Reshaping a nanobody that faces a DUF2007 domain-containing protein

The target is a DUF2007 domain-containing protein from Bacillota.

Target sequence: MNCPECDSNLYDVNHPCPKCGLDLSRSAWVVIATITPPEDAVLESLIQSFGIPVRLIHSVGSVLGLAIGPLGEVKIAVPEQYAARVRQLLAAEAEERS

Starting nanobody, with both chains numbered sequentially as shown: QVQLQESGGGLEQPGGSLRLSCATSGVTSGIFSVGWYRQAPGKQRELVATFVFYAGPFYADFVEGRFTISRDNAKNTVYLQMNGLRPEDTAVYYCHALVLNPDSPEADHYWGQGTQVTVSS

The two are predicted to dock like this:
């Protein structure tokens, strides 16, 4: 994959970037959105298009036999270094399209 | 902030057609998706179809190609063309908008008042 800082094509999120030394292997992951399918897949793809690593965290199922509300909610997480940048990019994209 | 107004519901026979309309107004910047959910009595609200920014239309599996979501940006209106209606399509249909919030992980969800679709016998 490409490094989000220097665009090296030898980057792997589990190892430091061989070109610039960026190391996300120990980063905290921050939830930047809690949404539902199919919006989760679209947002994942959009964030990936910026070269930013993304994780989807799926909700756990019902407890004690009563499940109220959307059980399909998904948390979208990115490394903490990129959280503010992602939020700003998403806000800018939304404003451009309105 | 986002106002949603549905129309177009009604009574139809099996195999019939209806077109639902959802007019959007207010602060519409930041809308990530606009679409339709439905709720039958005693059931949970479920996705029918949504138009997601960047990606275009998505449909629930039960739609089976019978419904088409479309957009008229000049009128700020999203349509659901419903063909091949079945009795199990009977429900209140709600327009829904999802707006991403740059200051919070929680997306904003907006709902219309609902429009009844009834498919008899």
């Amino acid at each position: 994959m490409n490094c989000p800082e220097c665009d090296s094509n030898l980057y792997d999120v589990n190892h430091p970037c061989p070109k610039c030394g960026l190391d996300l292997s120990r980063s905290a992951w921050v939830v930047i959105a809690t949404i539902t399918p199919p919006e989760d897949a679209v947002l994942e793809s959009l964030i990936q298009s910026f070269g930013i690593p993304v994780r989807l965290i799926h909700s756990v199922g019902s407890v004690l036999g009563l499940a109220i509300g959307p059980l399909g909610e998904v948390k979208i997480a990115v490394p903490e270094q990129y959280a503010a940048r992602v939020r700003q990019l998403l806000a800018a994209e939304a404003e451009e399209r309105s | 902030q986002v106002q949603l107004q549905e129309s177009g519901g009604g009574l139809e026979q099996p195999g019939g057609s209806l077109r639902l309309s959802c007019a959007t107004s207010g602060v519409t910047s930041g809308i990530f998706s606009v679409g339709w959910y439905r709720q039958a009595p005693g059931k949970q609200r479920e996705l029918v179809a949504t138009f997601v920014f960047y990606a275009g239309p998505f449909y629930a599996d039960f739609v089976e190609g019978r419904f088409t979501i479309s957009r008229d940006n000049a009128k700020n209106t999203v349509y659901l063309q419903m063909n091949g209606l079945r009795p199990e399509d009977t429900a209140v249909y709600y327009c829904h908008a999802l707006v991403l919030n740059p200051d919070s992980p929680e997306a904003d969800h907006y709902w219309g008042q609902g429009t009844q679709v009834t498919v008899s016998s």

All structures and binding changes described here are computed by a model; none was measured in an experiment.

The first variant carried G30F/S33T/P105A, set against the starting design as its parent. It was strongly disfavored by the calculation, so the parent stayed. In the parent, S33 in CDR1 hydrogen-bonded to the target's E39, and P105 in CDR3 lay against V31 while its backbone paired with that of T34. G30 only grazed A94. The model could not place the variant reliably, so the fate of these contacts is unknown. One inference is that the bulk added at positions 30 and 33 was hard to accommodate, but the three substitutions cannot be separated.

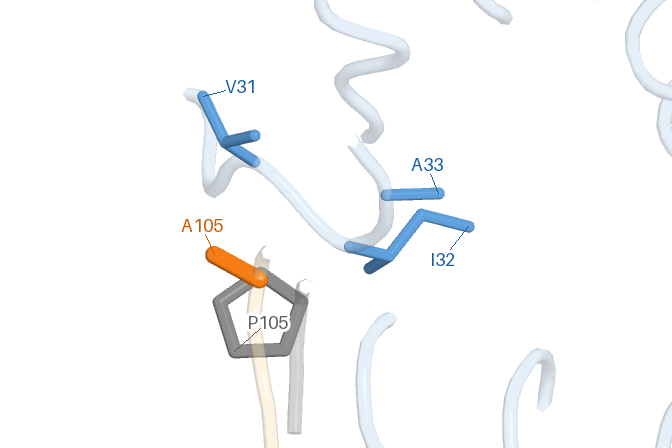
P105A in the binder's CDR3, with the old side chain gray, the new one orange and the target's V31, I32 and A33 blue. Throughout, dashed lines are the polar contacts of just the one model drawn; a bond that most other predictions lack is treated as absent in the text.

Next came F32K/F58T, on the same parent. This variant was predicted to destabilize the complex strongly, and it was not carried forward. F32 in CDR1 had rested on the target's E39, V42 and L43, while F58 in CDR2 covered P38 and V42. Both substitutions replaced a large aromatic ring with something more polar, which probably costs hydrophobic contact with V42 and its neighbors. Lysine could in principle attract the acidic E39, but no dependable pose emerged to show whether it did.

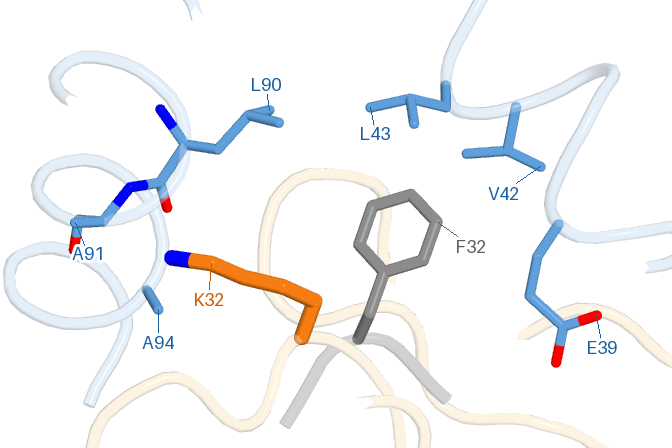
F32K in the binder's CDR1, shown with the target's E39, V42, L43, L90, A91 and A94.

The variant after that combined S29G/S33D/P102S. By the model, it was much less likely to bind, and the parent was kept. S33 had been hydrogen-bonded to E39, P102 in CDR3 had sat against R87 and A91, and S29 had only brushed S98. The likeliest problem is at position 33, where aspartate sets a negative charge facing the negative E39. That remains an inference, since P102S also gave up a hydrophobic ring and the variant's interface was not resolved with confidence.

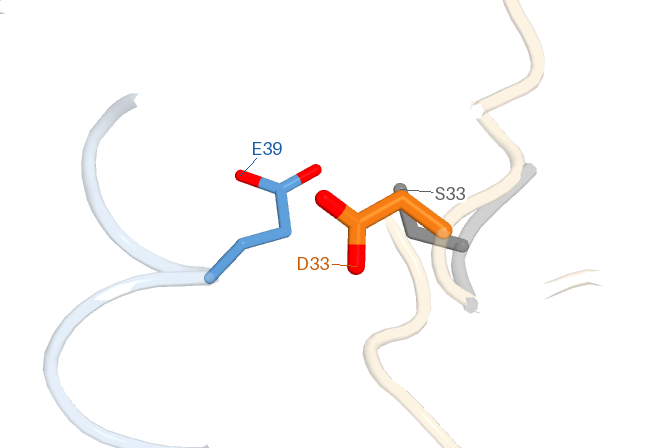
S33D in the binder's CDR1, laid onto the earlier design's pose, with the target's E39.

The parent was then given F32Y/T50A/S104R. The calculation disfavored this variant plainly, though less severely than those before it, and none of the three was kept. F32 touched E39, V42 and L43; T50 in CDR2 touched P38; S104 in CDR3 came only loosely near I32. F32Y is a mild change that keeps the ring and adds a hydroxyl, whereas T50A trims a side chain that was in contact, and S104R adds a long, charged one. Without a trustworthy pose, the loss cannot be assigned to any of them.

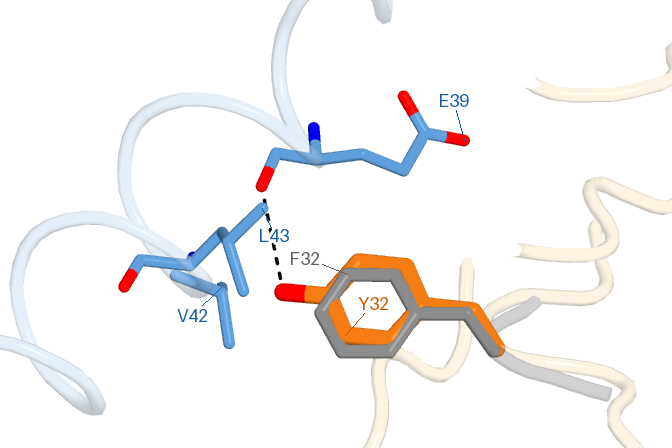
F32Y in the binder's CDR1, shown with the target's E39, V42 and L43.

T28S/P105W followed. The variant was predicted to be deleterious, by a plain margin, and the parent remained. T28 in CDR1 had no lasting contact with the target, so attention falls on P105, which met V31 and paired through its backbone with T34. Tryptophan is far larger than proline, and it may not fit where the compact ring had been. The model offered no reliable picture of the new side chain to test that idea.

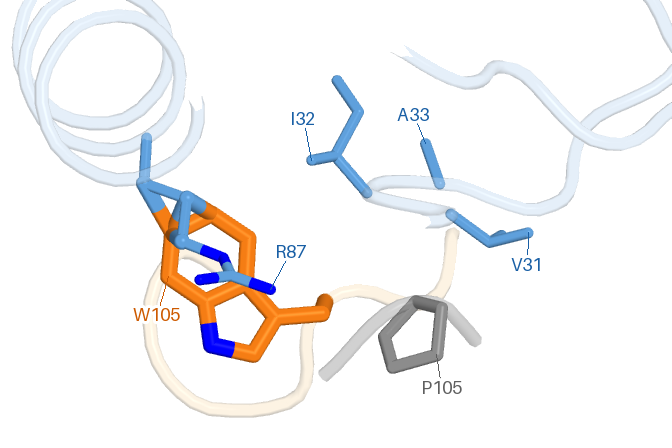
P105W in the binder's CDR3, shown with the target's V31, I32, A33 and R87.

The next variant joined F32Y/F53L/L100I. It was favored by the calculation, clearly so, and it became the new parent with all three substitutions. The side chain of Y32 now hydrogen-bonded to the backbone of E39 and L43 while still resting on L43, something phenylalanine, with no hydroxyl, could not do. In CDR2, L53 reached A94 as well as R97, where F53 had met only R97. In CDR3, position 100 moved from L43 to L90 and A91. E106, itself unchanged, gained contact with V31 and I32 and a hydrogen bond to T34, while A55 lost V42. The hydroxyl of Y32 is a plausible contributor, but the gain belongs to the set.

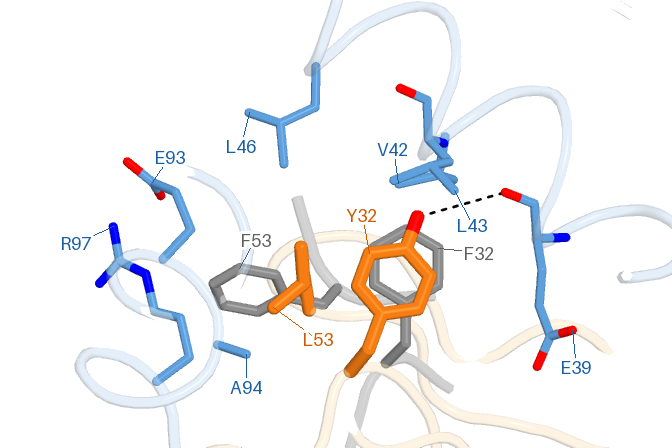
F32Y and F53L in the binder, shown with the target's E39, V42, L43, L46, E93, A94 and R97.

On this new parent, V52I/N101Y was tried. The variant was predicted to be neutral, and the parent was retained. In CDR2, the slightly larger I52 spread from V42 onto P38 and E39 too. In CDR3, Y101 did little more than graze R87. Elsewhere, the backbone of P102 gained a hydrogen bond to R87 and E106 gained contacts with A33 and T34, but T50 lost P38, I100 lost A91, and P102 no longer lay against R87. These gains and losses may roughly cancel.

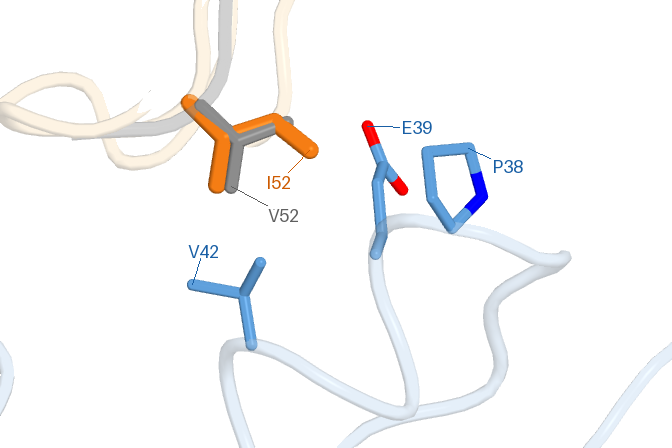
V52I in the binder's CDR2, shown with the target's P38, E39 and V42.

S33D/Y54M came next. The model made this variant much less likely to bind, and the parent did not change. S33 still held its hydrogen bond to E39, and Y54 in CDR2 hydrogen-bonded to E93 and lay along R97. Aspartate again placed like charge opposite E39, while methionine lacks the hydroxyl that Y54 could use at E93. Either loss could matter, and no sound pose was available to weigh them.

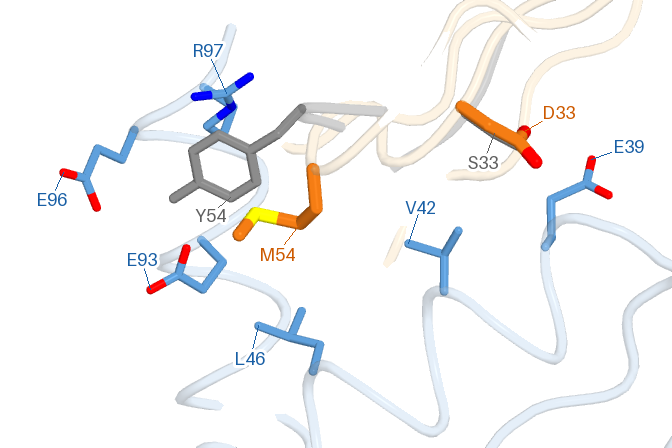
S33D and Y54M in the binder, shown with the target's E39, V42, L46, E93, E96 and R97.

A trio within CDR2, V52I/L53R/Y54G, was then tested. It was predicted to destabilize the complex strongly, and the parent was kept. In the parent, V52 touched V42, L53 touched A94 and R97, and Y54 reached E93 and R97. The most suspect substitution is L53R, because it brings a positive charge toward the target's positive R97 in place of a hydrophobic side chain. Y54G also removed a whole side chain, and the uncertain pose leaves the shares unsettled.

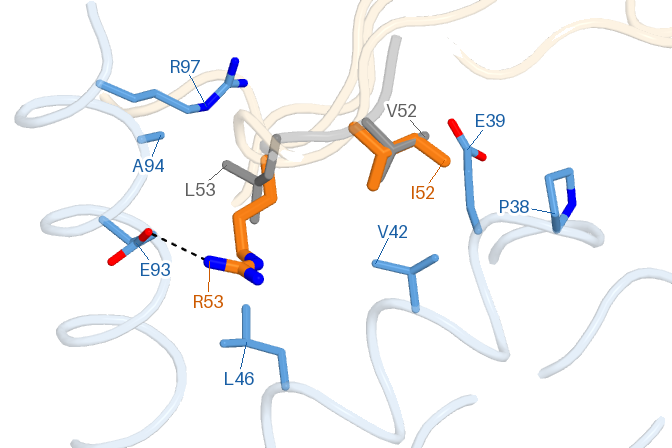
V52I and L53R in the binder's CDR2, shown with the target's P38, E39, V42, L46, E93, A94 and R97.

G30Q/L98E changed one residue in CDR1 and one in CDR3. The variant was strongly disfavored by the calculation and was set aside. G30 had only skimmed A94, E95 and S98, but L98 was in firm contact with I35. Putting a charged glutamate against that hydrophobic isoleucine is the probable fault, although the modelled placement was too unsure to confirm it.

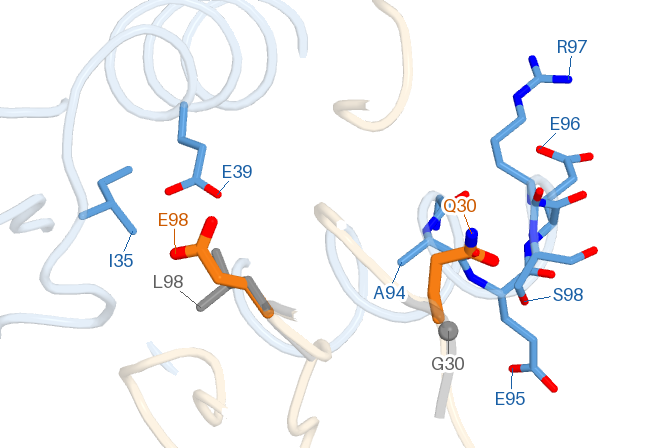
G30Q and L98E in the binder, laid onto the earlier design's pose, with the target's I35, E39, E93, A94, E95, E96, R97 and S98.

The next pair, I31Q/S33A, lay entirely in CDR1. This variant was predicted to be strongly deleterious, and the parent stood. I31 made only light contact with A94 and S98, whereas S33 both touched E39 and hydrogen-bonded to it. Alanine has no hydroxyl, so that bond cannot form, which is a reasonable explanation for at least part of the result. I31Q changed at the same time, and the variant's contacts could not be read.

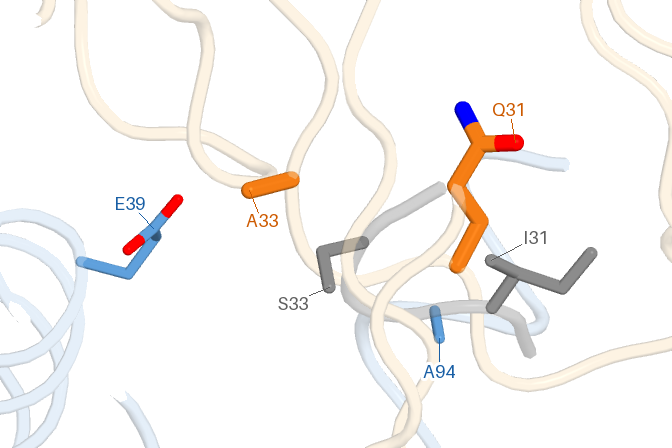
I31Q and S33A in the binder's CDR1, shown with the target's E39 and A94.

Y32G/E106Y altered two residues that both hydrogen-bonded to the target. The variant was much less likely to bind, by the model, and was not adopted. Y32 had bonded to the backbone of E39 and L43 and rested on L43; E106 in CDR3 had met V31 and I32 and bonded to T34. Glycine has no side chain to do the first job, and tyrosine replaces a compact acid with a bulky ring. Both changes probably hurt, but the lack of a firm pose keeps their separate effects hidden.

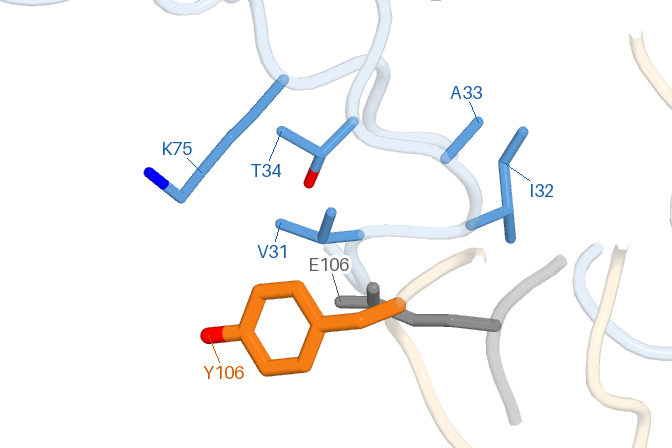
E106Y in the binder's CDR3, shown with the target's V31, I32, A33, T34 and K75.

Then Y54G/L98V was applied to the parent. The calculation favored this variant clearly, and both substitutions passed into a new parent. On contacts alone this is surprising: Y54 gave up its hydrogen bond to E93 and its hold on R97, leaving G54 just grazing R97, and T50 lost P38. V98 kept its contact with I35 despite being smaller, and A55 regained V42. Removing the bulk of Y54 may have let A55 settle there, but the contacts do not fully explain the gain, nor say which substitution supplied it.

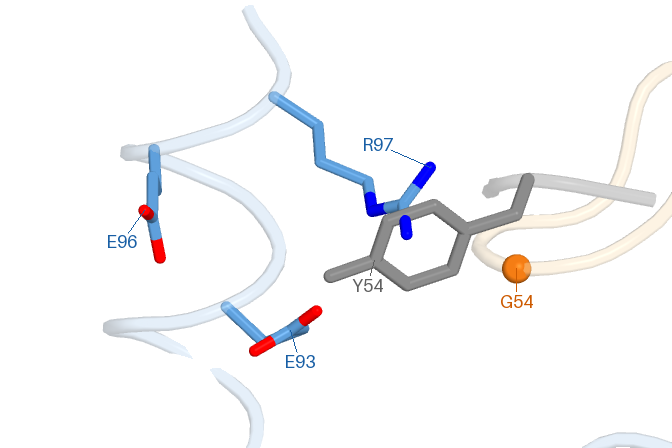
Y54G in the binder's CDR2, shown with the target's E93, E96 and R97.

The new parent next received L53F/G54Y/E106D. This variant was predicted to destabilize the complex strongly, and all three were dropped. Here the interface could be read, and much of it survived. F53 touched the same L46, E93, A94 and R97 as L53, and Y54 met V42, L46 and R97. D106, one carbon shorter than glutamate, still bonded to T34 but exchanged V31 and I32 for A33 and T34. T50 and H109 gained contacts, while V98 lost I35. The slipped contacts of D106 and V98 are a possible cause, yet they seem too small to explain so large a drop.

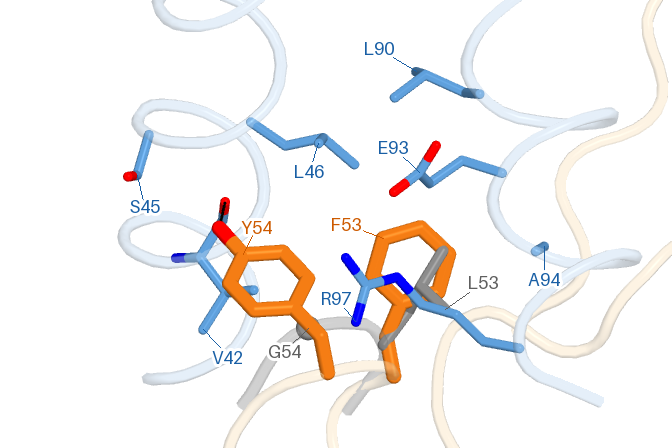
L53F and G54Y in the binder's CDR2, shown with the target's V42, S45, L46, L90, E93, A94 and R97.

V52I/S104K was the following variant. It was predicted to stabilize the complex, by a clear margin, and became the parent. V52 had touched E39 and V42; I52 kept both and added P38, as expected of a slightly larger hydrophobic side chain. At position 104 the backbone hydrogen bond to R87 was unchanged, and the lysine side chain made no recorded contact of its own. The extra reach of I52 is the visible improvement, but the contribution of S104K cannot be ruled out.

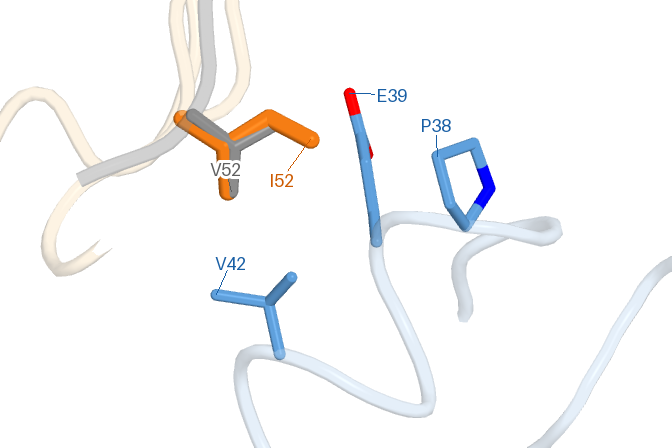
V52I in the binder's CDR2, shown with the target's P38, E39 and V42.

The variant Y32W/L53F/A55E was built on that parent. It was disfavored by the calculation, plainly rather than drastically, and the parent was kept. W32 lay on A33, I35 and L43 but lost the hydrogen bonds to the backbone of E39 and L43. F53 held L46, E93 and A94, and added L90. E55 lost V42 altogether, and S33, V98 and A107 each lost a contact. Losing the Y32 hydroxyl and placing a charge where A55 had met a hydrophobic residue both look unhelpful, but they came together.

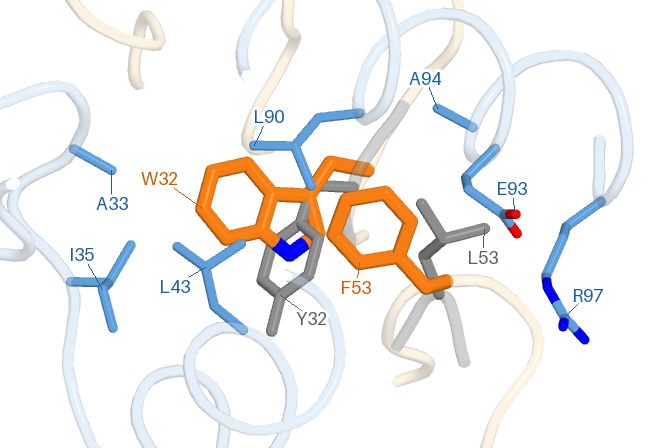
Y32W and L53F in the binder, shown with the target's A33, I35, L43, L90, E93, A94 and R97.

I52R/P102Y came after it. The variant was predicted to be strongly deleterious, and the parent persisted. I52 had covered P38, E39 and V42, and P102 had sat against R87, Q88 and A91. Arginine could be drawn to E39, but it is a poor match for P38 and V42, and tyrosine is much bulkier than proline. These are inferences only, as the model gave no dependable placement for either.

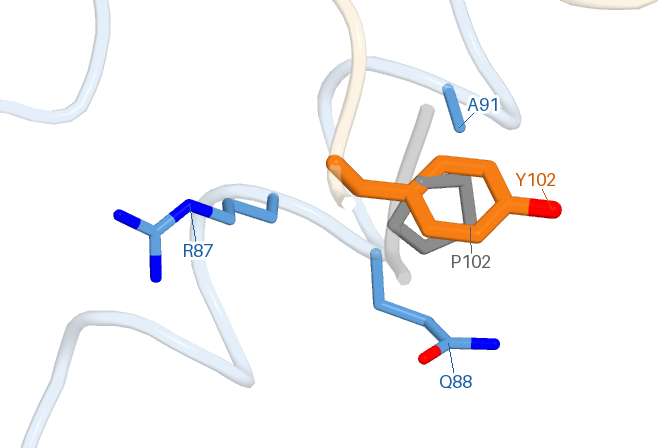
P102Y in the binder's CDR3, shown with the target's R87, Q88 and A91.

With Y32R/L53M, the parent was changed in CDR1 and CDR2. By the model, the variant was much less likely to bind, and it was rejected. R32 lost both backbone hydrogen bonds and made only loose contact with E39, L43, L46, L90, E93 and A94. M53 kept A94 and picked up S98, but let go of L46, E93 and R97. A new hydrogen bond from N73 to the backbone of S98 did not make up for this. Exchanging an aromatic ring for a flexible, charged chain probably weakened the hold at position 32.

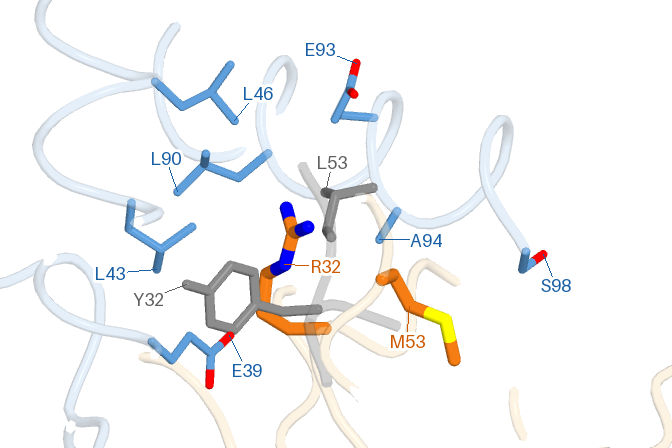
Y32R and L53M in the binder, shown with the target's E39, L43, L46, L90, E93, A94 and S98.

The last variant, I52V/I100L, exchanged hydrophobic residues for close relatives. It was strongly disfavored by the calculation, so the parent was left as it was. V52 kept E39 and V42 but lost P38, in line with its smaller size. L100 kept L90 but lost R87. Both losses point the expected way, yet they are modest, and the contacts do not account for the size of the predicted drop.

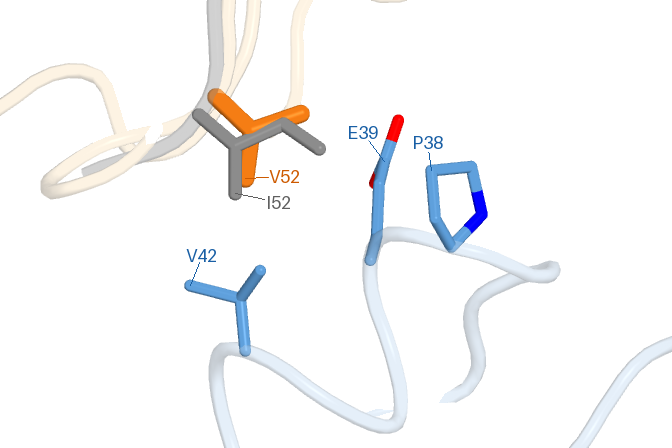
I52V in the binder's CDR2, shown with the target's P38, E39 and V42.

The overall best was therefore the V52I/S104K variant, which differs from the starting design by F32Y/V52I/F53L/Y54G/L98V/L100I/S104K. The calculation strongly favored it over the start, although its modelled interface is only moderately confident.

Final design: QVQLQESGGGLEQPGGSLRLSCATSGVTSGIYSVGWYRQAPGKQRELVATFILGAGPFYADFVEGRFTISRDNAKNTVYLQMNGLRPEDTAVYYCHAVVINPDKPEADHYWGQGTQVTVSS

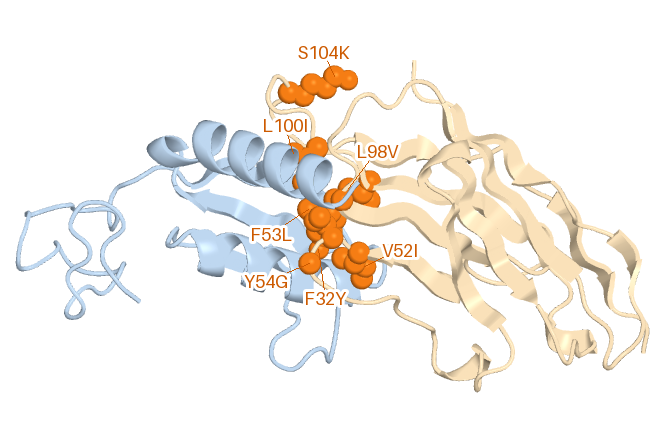
The whole final complex, with the target pale blue, the binder pale orange and the side chains that differ from the start as orange spheres.

What this target wants, as far as the predictions show, is a mostly hydrophobic surface with a few well-placed polar groups. At position 32 they favor tyrosine, whose ring meets L43 and whose hydroxyl can bond to the backbone of E39 and L43; lysine, arginine, glycine and tryptophan all appeared in disfavored variants. At position 33 they favor a small serine bonded to E39. Threonine, alanine and aspartate each accompanied a large predicted loss, and aspartate also brings like charge.

In CDR2, the predictions favor a medium-sized hydrophobic residue at position 52, with isoleucine reaching P38, E39 and V42, and leucine at position 53 against L46, A94 and R97. Arginine is best avoided at both. Glycine at 54 and alanine at 55 appear to suit the space near V42, though glycine also occurred in one strongly disfavored variant, beside L53R.

In CDR3, the predictions favor valine at 98 against I35, isoleucine at 100 near R87 and L90, and proline at 102 and 105. Glutamate at 106 should stay, since it bonds to T34, and even aspartate came with a large loss. Lysine at 104 is compatible with the best design, but its own value is unproven. Because every variant changed at least two residues, these preferences are best treated as leads, to be tested one substitution at a time.